Designing a nanobody against YqaH

The surface this nanobody covers on YqaH, a small protein from Bacillota, is almost entirely helical, with many acidic side chains among nonpolar and basic ones. All structures and binding outcomes here are computational estimates, and none has been measured.

The target sequence is MNTNHFLKADVPIAKRKIESAEELSIMLSEALRDGDYEEAISLAGSIKVLTEDISRLANKGRLYETALKMQQQGINLTVVSRCIG

The starting nanobody is QVQLVESVGGLVQPGDSLRLSCAASGPNADKYYMAWFRQVPGKEREFVSHITTSGRARYADSVEGRFTISRDSAKRTVYLQMNTLAPEDTAAYYCAAISDNYYLSRYSDDYDSWGQGTLVTVSS

Here is the predicted structure of the unmutated complex.
């Protein structure tokens, strides 16, 4: 599991969400095989929610990494702060 | 919004079986994903098992093959059958629930409804 793009403080919760999405994906495959299509729809919705949460955490970490690079180059952190916040 | 009540636990010996139940009440109680967690004093709540509204179940590695979660939608009740109990299974057992428009999780922080807990003691 690649976690280099998350903030250190977010790594534990991001890993939990990724693991949950992986487990729900297995359950989705099982539901489809069993013909449980309404449950499959619900599981797909849950995977979407988790995936969106993971993406937000990754974007937060990538923006922070960009801000650190800009600070090392003497660029104004006020602009980056608005992008992160 | 769903209210959860666990059955009385018990004191048992190693190798014994025990069945816990969790009655759910409130509007749309049948539309909740359900889980069992357990907690030893001084430790965080540990995932035991969870179940979908259609009865699809998953287990922690430590209990797989020994414990079975099941659900009776007509009775709005979830069960945990615990077989081959060992001293390490001694804990307070909690029933938990989350709406089926969210997601099942192995992490207690994701659940919004909880029972009061019931103590299971396996003598050593």
């Amino acid at each position: 599991m690649n976690t280099n793009h998350f903030l250190k403080a977010d790594v534990p919760i991001a890993k939990r969400k990724i693991e949950s999405a992986e487990e729900l994906s297995i359950m989705l495959s099982e539901a489809l095989r069993d013909g449980d299509y309404e449950e499959a729809i619900s599981l797909a919705g849950s995977i979407k929610v988790l995936t969106e949460d993971i993406s937000r955490l990754a974007n937060k970490g990538r923006l922070y990494e960009t801000a650190l690079k800009m600070q090392q180059q003497g660029i104004n952190l006020t602009v980056v702060s608005r992008c992160i916040g | 919004q769903v209210q959860l009540v666990e059955s009385v636990g018990g004191l048992v010996q190693p190798g014994d079986s025990l069945r816990l139940s969790c009655a759910a009440s409130g509007p749309n109680a049948d539309k909740y994903y359900m889980a069992w967690f357990r907690q030893v004093p001084g430790k965080e709540r540990e995932f035991v098992s969870h179940i979908t509204t259609s009865g699809r179940a998953r287990y922690a590695d430590s209990v797989e093959g020994r414990f079975t979660i099941s659900r009776d939608s007509a009775k709005r009740t979830v069960y945990l059958q615990m077989n081959t109990l060992a001293p390490e299974d001694t804990a307070a057992y909690y029933c938990a629930a989350i709406s089926d428009n969210y997601y099942l999780s192995r992490y207690s922080d994701d659940y919004d409804s909880w029972g009061q807990g019931t103590l299971v003691t396996v003598s050593s």

Residues are numbered sequentially along each chain, without an antibody numbering scheme. Each round changes the nanobody and compares it with the parent sequence, the best design so far.

What happens on changing tyrosine 33 to valine in CDR1? Predicted affinity is about the same, and the parent sequence stays. Valine cannot keep the hydrogen bond from Tyr33 to target Ser42, so that bond appears dispensable.

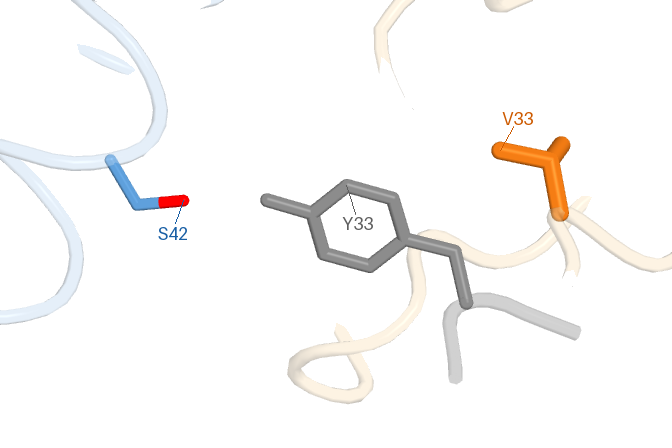
Tyrosine 33 to valine beside target Ser42, with the old side chain gray, the new one orange and target residues blue. The close-ups each come from a single predicted structure, whose polar contacts are dashed; only those that persist from model to model count as bonds in the text.

How do arginine 58 to tyrosine in CDR2 and tyrosine 107 to glycine in CDR3 fare? The pair scores far below the parent sequence, with no reliable binding mode, and is dropped. Arg58 forms salt bridges with target Glu23 and Glu30, while Tyr107 rests against target Arg16 and hydrogen-bonds to Glu19. Losing either the charge or the ring could be responsible.

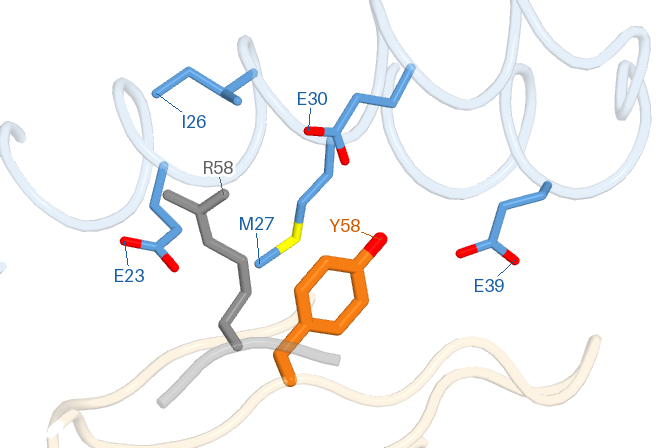
Arginine 58 to tyrosine, with target Glu23, Met27 and Glu30.

What about tyrosine 102 to arginine with aspartate 110 to leucine, both in CDR3? This is predicted to stabilize the complex, and both carry forward. Arg102 keeps the backbone hydrogen bond to target Ser46. Where Asp110 had no lasting contact, leucine lies against target Ile13 and Lys17. Binder His50 also reaches target Met27, and binder Ser105 bonds to target Ser20. The added contacts may help, but neither change is tested alone.

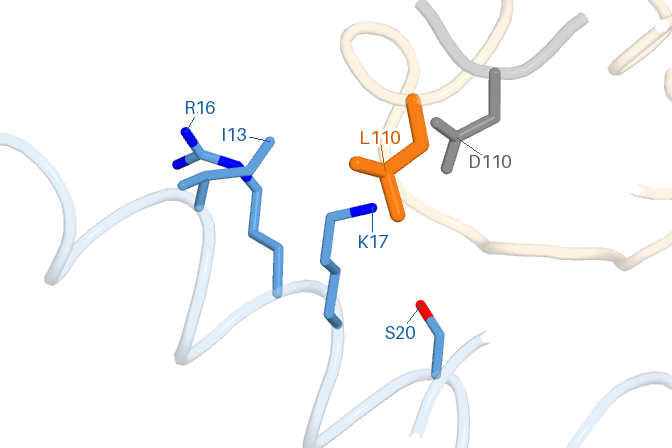
Aspartate 110 to leucine, with target Ile13 and Lys17.

Where do tyrosine 33 to asparagine, arginine 58 to phenylalanine, tyrosine 103 to leucine and leucine 104 to serine lead? Predicted affinity is much lower, the placement is uncertain, and the parent sequence stands. In the parent, CDR3's Tyr103 hydrogen-bonds to target Lys17 and covers Ser46, Val49 and Leu50, while binder Leu104 meets target Leu24. Smaller side chains probably cover less of this surface, and the Arg58 charge is gone too.

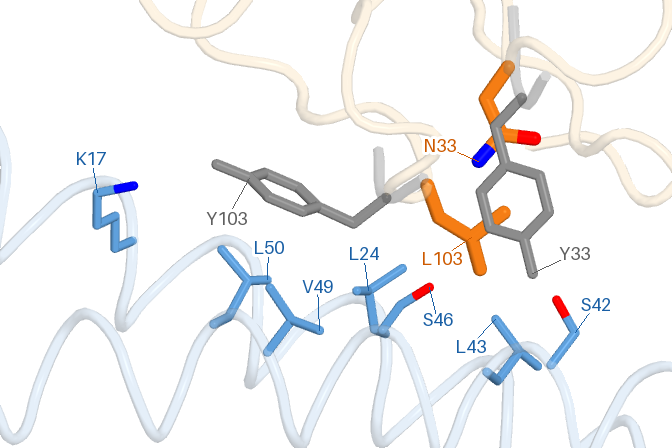
Tyrosine 103 to leucine and tyrosine 33 to asparagine, with target Lys17, Ser42, Ser46, Val49 and Leu50.

What does serine 54 to glutamine do in CDR2? It scores above the parent sequence and is adopted. Glutamine still touches target Glu39 but lacks the serine's hydrogen bond to it, and binder Thr52 loses its packing there. These contacts do not explain the gain.

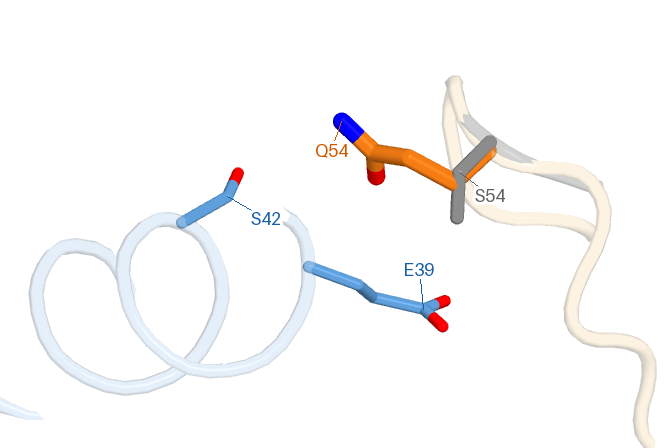
Serine 54 to glutamine, with target Glu39 and Ser42.

What follows from threonine 53 to leucine, glutamine 54 to serine, aspartate 100 to valine and leucine 110 to aspartate? Predicted affinity is higher, and this becomes the parent sequence. The restored Ser54 hydrogen-bonds to target Glu39 through side chain and backbone, and binder Thr52 packs there again. Leu53 and Val100, at positions with no steady contact before, only graze target Glu39 and Ser46 respectively. Position 110 gives up its packing, and binder Ser105 its hydrogen bond. A better fit around Glu39, or less negative charge at position 100, might contribute, but the effects cannot be separated.

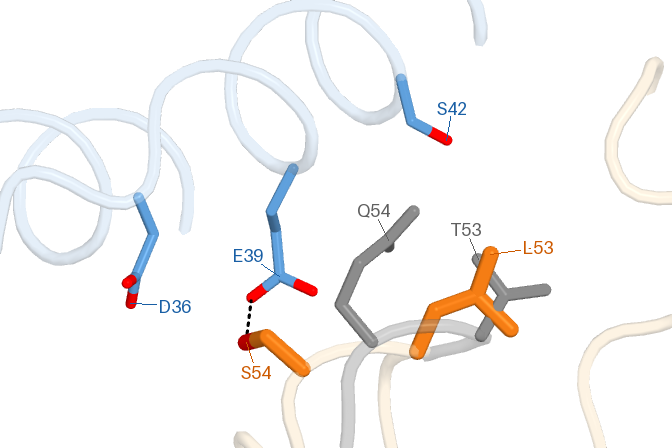
Glutamine 54 to serine and threonine 53 to leucine, with target Asp36, Glu39 and Ser42.

How does the complex respond to arginine 56 to lysine in CDR2 with tyrosine 103 to glycine? The pair is predicted to destabilize it greatly, leaving no dependable pose, and is discarded. Arg56 lies against target Met27 and Ala31 and forms salt bridges with Glu30, Asp34, Asp36 and Glu39. Lysine keeps the charge but lacks arginine's broad hydrogen-bonding head, while glycine removes the Tyr103 ring. Either loss may be costly.

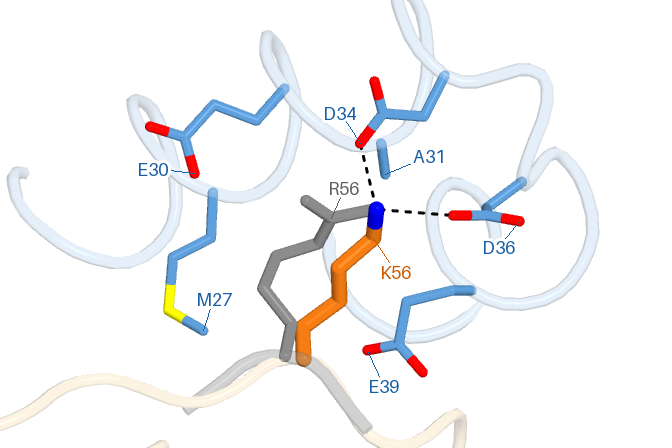
Arginine 56 to lysine, with target Glu30, Asp34, Asp36 and Glu39.

And serine 54 to methionine? It scores level with the parent sequence, which is retained. The side-chain hydrogen bond to target Glu39 disappears, while the backbone bond and packing remain. As with glutamine, the serine hydroxyl seems optional.

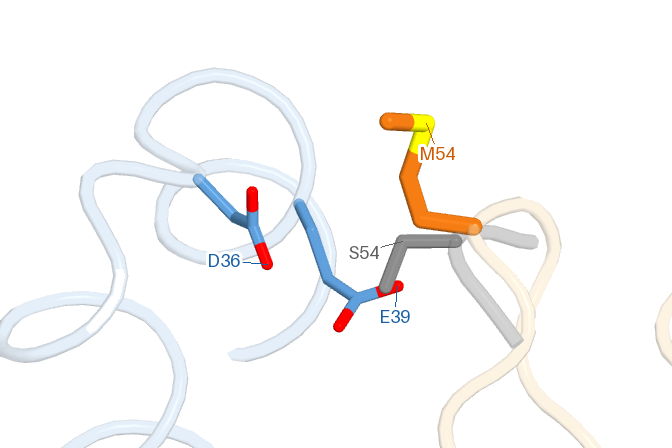
Serine 54 to methionine, with target Asp36 and Glu39.

What comes of tyrosine 33 to tryptophan, arginine 106 to glycine, tyrosine 107 to isoleucine and aspartate 109 to serine? The variant scores far below the parent sequence, cannot be placed with confidence, and is set aside. The parent's CDR3 pairs Arg106 with target Glu23 and Asp109 with target Arg16. Both charges vanish, along with the Tyr107 hydroxyl that bonds to target Glu19. These losses plausibly add up, and the bulkier tryptophan's role is unknown.

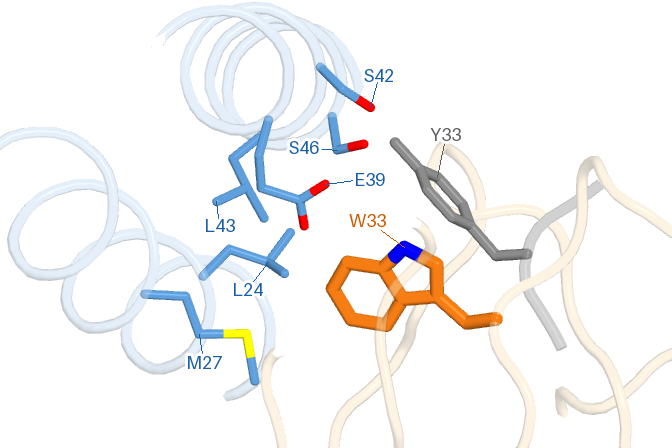
Tyrosine 33 to tryptophan, with target Met27, Ser42 and Leu43.

How does arginine 58 to tyrosine do alongside leucine 104 to phenylalanine? Predicted affinity is far lower, so neither is kept. Leu104 only brushes target Leu24, whereas phenylalanine packs against Leu24 and Met27 and gains a backbone bond to Ser46. Tyr58 still touches target Met27 and hydrogen-bonds to Glu39, but the salt bridges to Glu23 and Glu30 are lost, as is binder Ser54's backbone bond. The new contacts apparently cannot compensate.

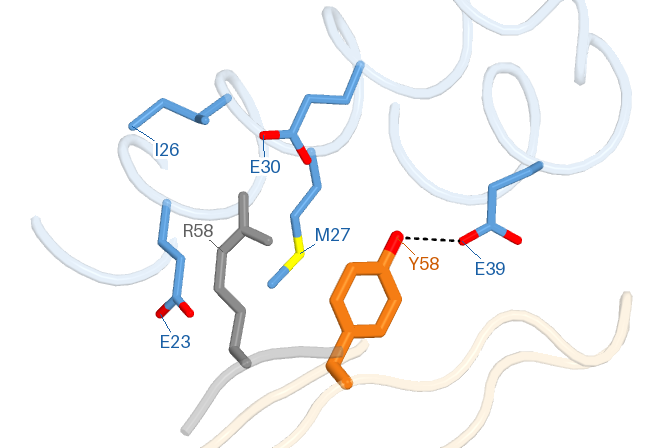
Arginine 58 to tyrosine, with target Glu23, Met27, Glu30 and Glu39.

What is the effect of arginine 56 to glutamate with tyrosine 107 to phenylalanine? It is predicted to destabilize the complex severely, with no trustworthy pose, and the parent sequence stays. Glutamate would bring negative charge into the acidic cluster that Arg56 bridges, making repulsion a likely cause. Phenylalanine also cannot hydrogen-bond to target Glu19.

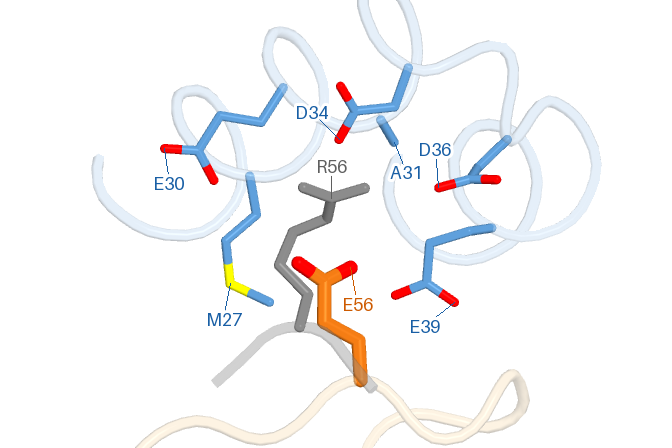
Arginine 56 to glutamate, with target Glu30, Asp34, Asp36 and Glu39.

What does arginine 58 to histidine do by itself? It scores far below the parent sequence and is dropped. Histidine keeps contact with target Met27 but, being shorter and mostly neutral, forms no salt bridge with Glu23 or Glu30. This isolated change suggests that position 58 needs reach and positive charge, consistent with the tyrosine and phenylalanine variants.

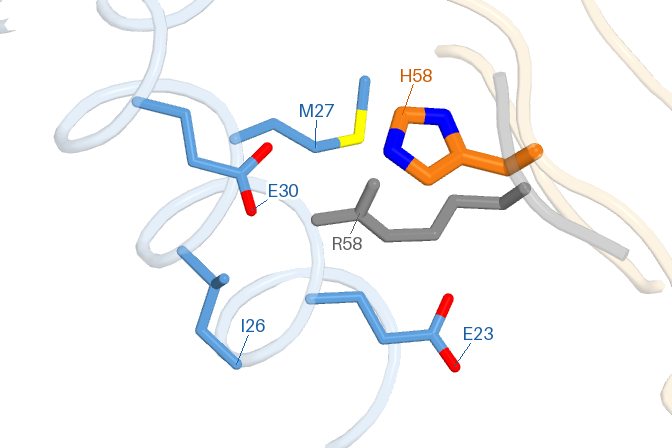
Arginine 58 to histidine, with target Glu23, Met27 and Glu30.

How about threonine 52 to valine in CDR2 with serine 105 to histidine in CDR3? Predicted affinity is much lower and the binding mode unresolved, so both are discarded. Valine resembles threonine in shape but cannot hydrogen-bond to target Glu39. Ser105 only skims target Ser20, and histidine may crowd that spot. Round one loses the Thr52 bond at no evident cost, so that loss may not be the whole explanation.

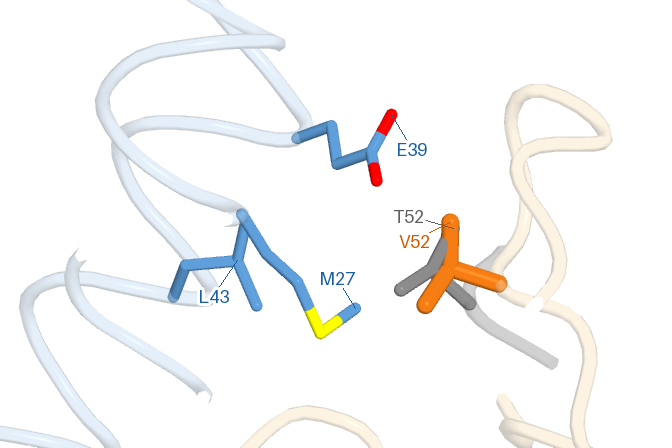
Threonine 52 to valine, with target Met27, Glu39 and Leu43.

What happens with leucine 53 to histidine? Predicted affinity is essentially unchanged, and leucine stays. Both side chains make only glancing contact with target Glu39, suggesting a tolerant position, although neighboring Ser54 loses some packing.

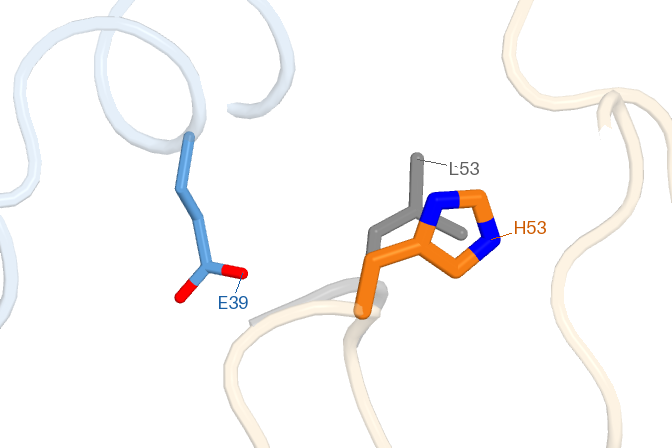
Leucine 53 to histidine beside target Glu39.

What results from arginine 56 to serine, arginine 58 to glutamate, tyrosine 103 to isoleucine and tyrosine 107 to serine? The set scores far below the parent sequence, yields no convincing arrangement, and is not kept. CDR2 loses the arginines that pair with the target's acids and gains a potentially repelling charge. CDR3 loses the rings lying against target Val49, Leu50 and Arg16. No single cause can be picked out.

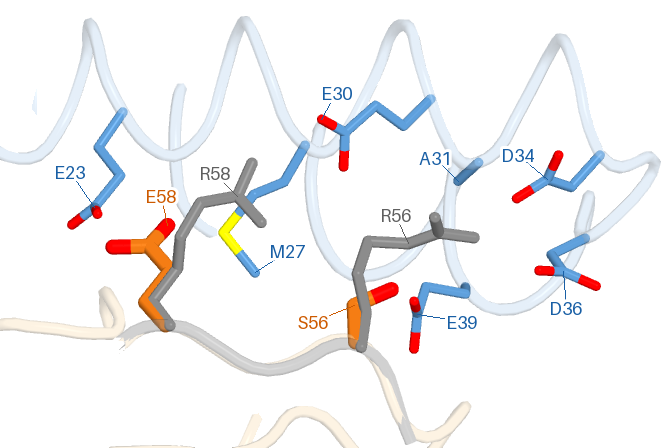
Arginine 56 to serine and arginine 58 to glutamate, laid onto the parent's pose near target Glu23, Glu30, Asp34 and Glu39.

Where do tyrosine 33 to glutamate, tyrosine 103 to leucine, serine 105 to glutamate and arginine 106 to threonine leave the design? They are predicted to destabilize the complex greatly, its geometry is uncertain, and the parent sequence holds. Threonine cannot replace the salt bridge to target Glu23, nor leucine the hydrogen bond to target Lys17. The added glutamates probably suit this acidic face poorly.

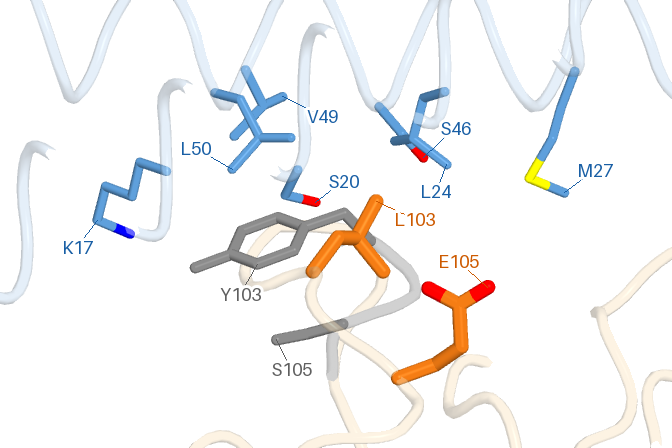
Tyrosine 103 to leucine and serine 105 to glutamate, with target Lys17, Ser20, Val49 and Leu50.

The best design comes from round six. It scores far above the start, with a confidently predicted interface, and differs from it by threonine 53 to leucine, aspartate 100 to valine and tyrosine 102 to arginine.

Its sequence is QVQLVESVGGLVQPGDSLRLSCAASGPNADKYYMAWFRQVPGKEREFVSHITLSGRARYADSVEGRFTISRDSAKRTVYLQMNTLAPEDTAAYYCAAISVNRYLSRYSDDYDSWGQGTLVTVSS

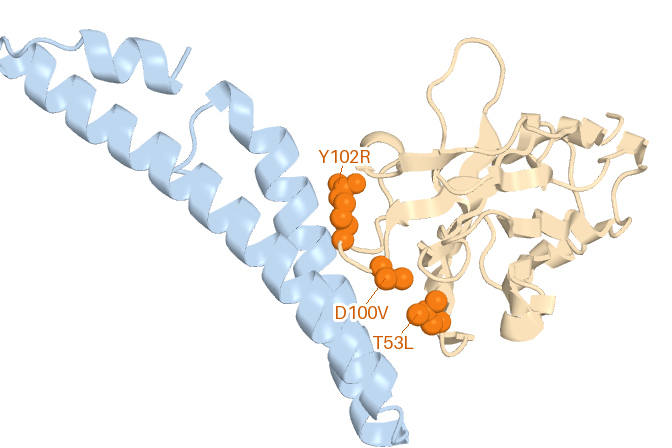
The final complex, with the target pale blue, the nanobody pale orange and side chains that differ from the start as orange spheres.

The predictions favor binder arginines facing the target's acids: Arg58 at Glu23 and Glu30, Arg56 at Glu30, Asp34, Asp36 and Glu39, and Arg106 at Glu23. They also favor keeping binder Tyr103 over target Val49 and Leu50, Tyr107 by target Arg16 and Glu19, Asp109 opposite target Arg16, and small polar residues at 52 and 105. Of these, only Arg58 is tested alone. Binder positions 33, 53 and 54 tolerate the single changes tried. The predictions argue against removing those arginines, shrinking the CDR3 tyrosines or adding negative charge opposite the acidic patch.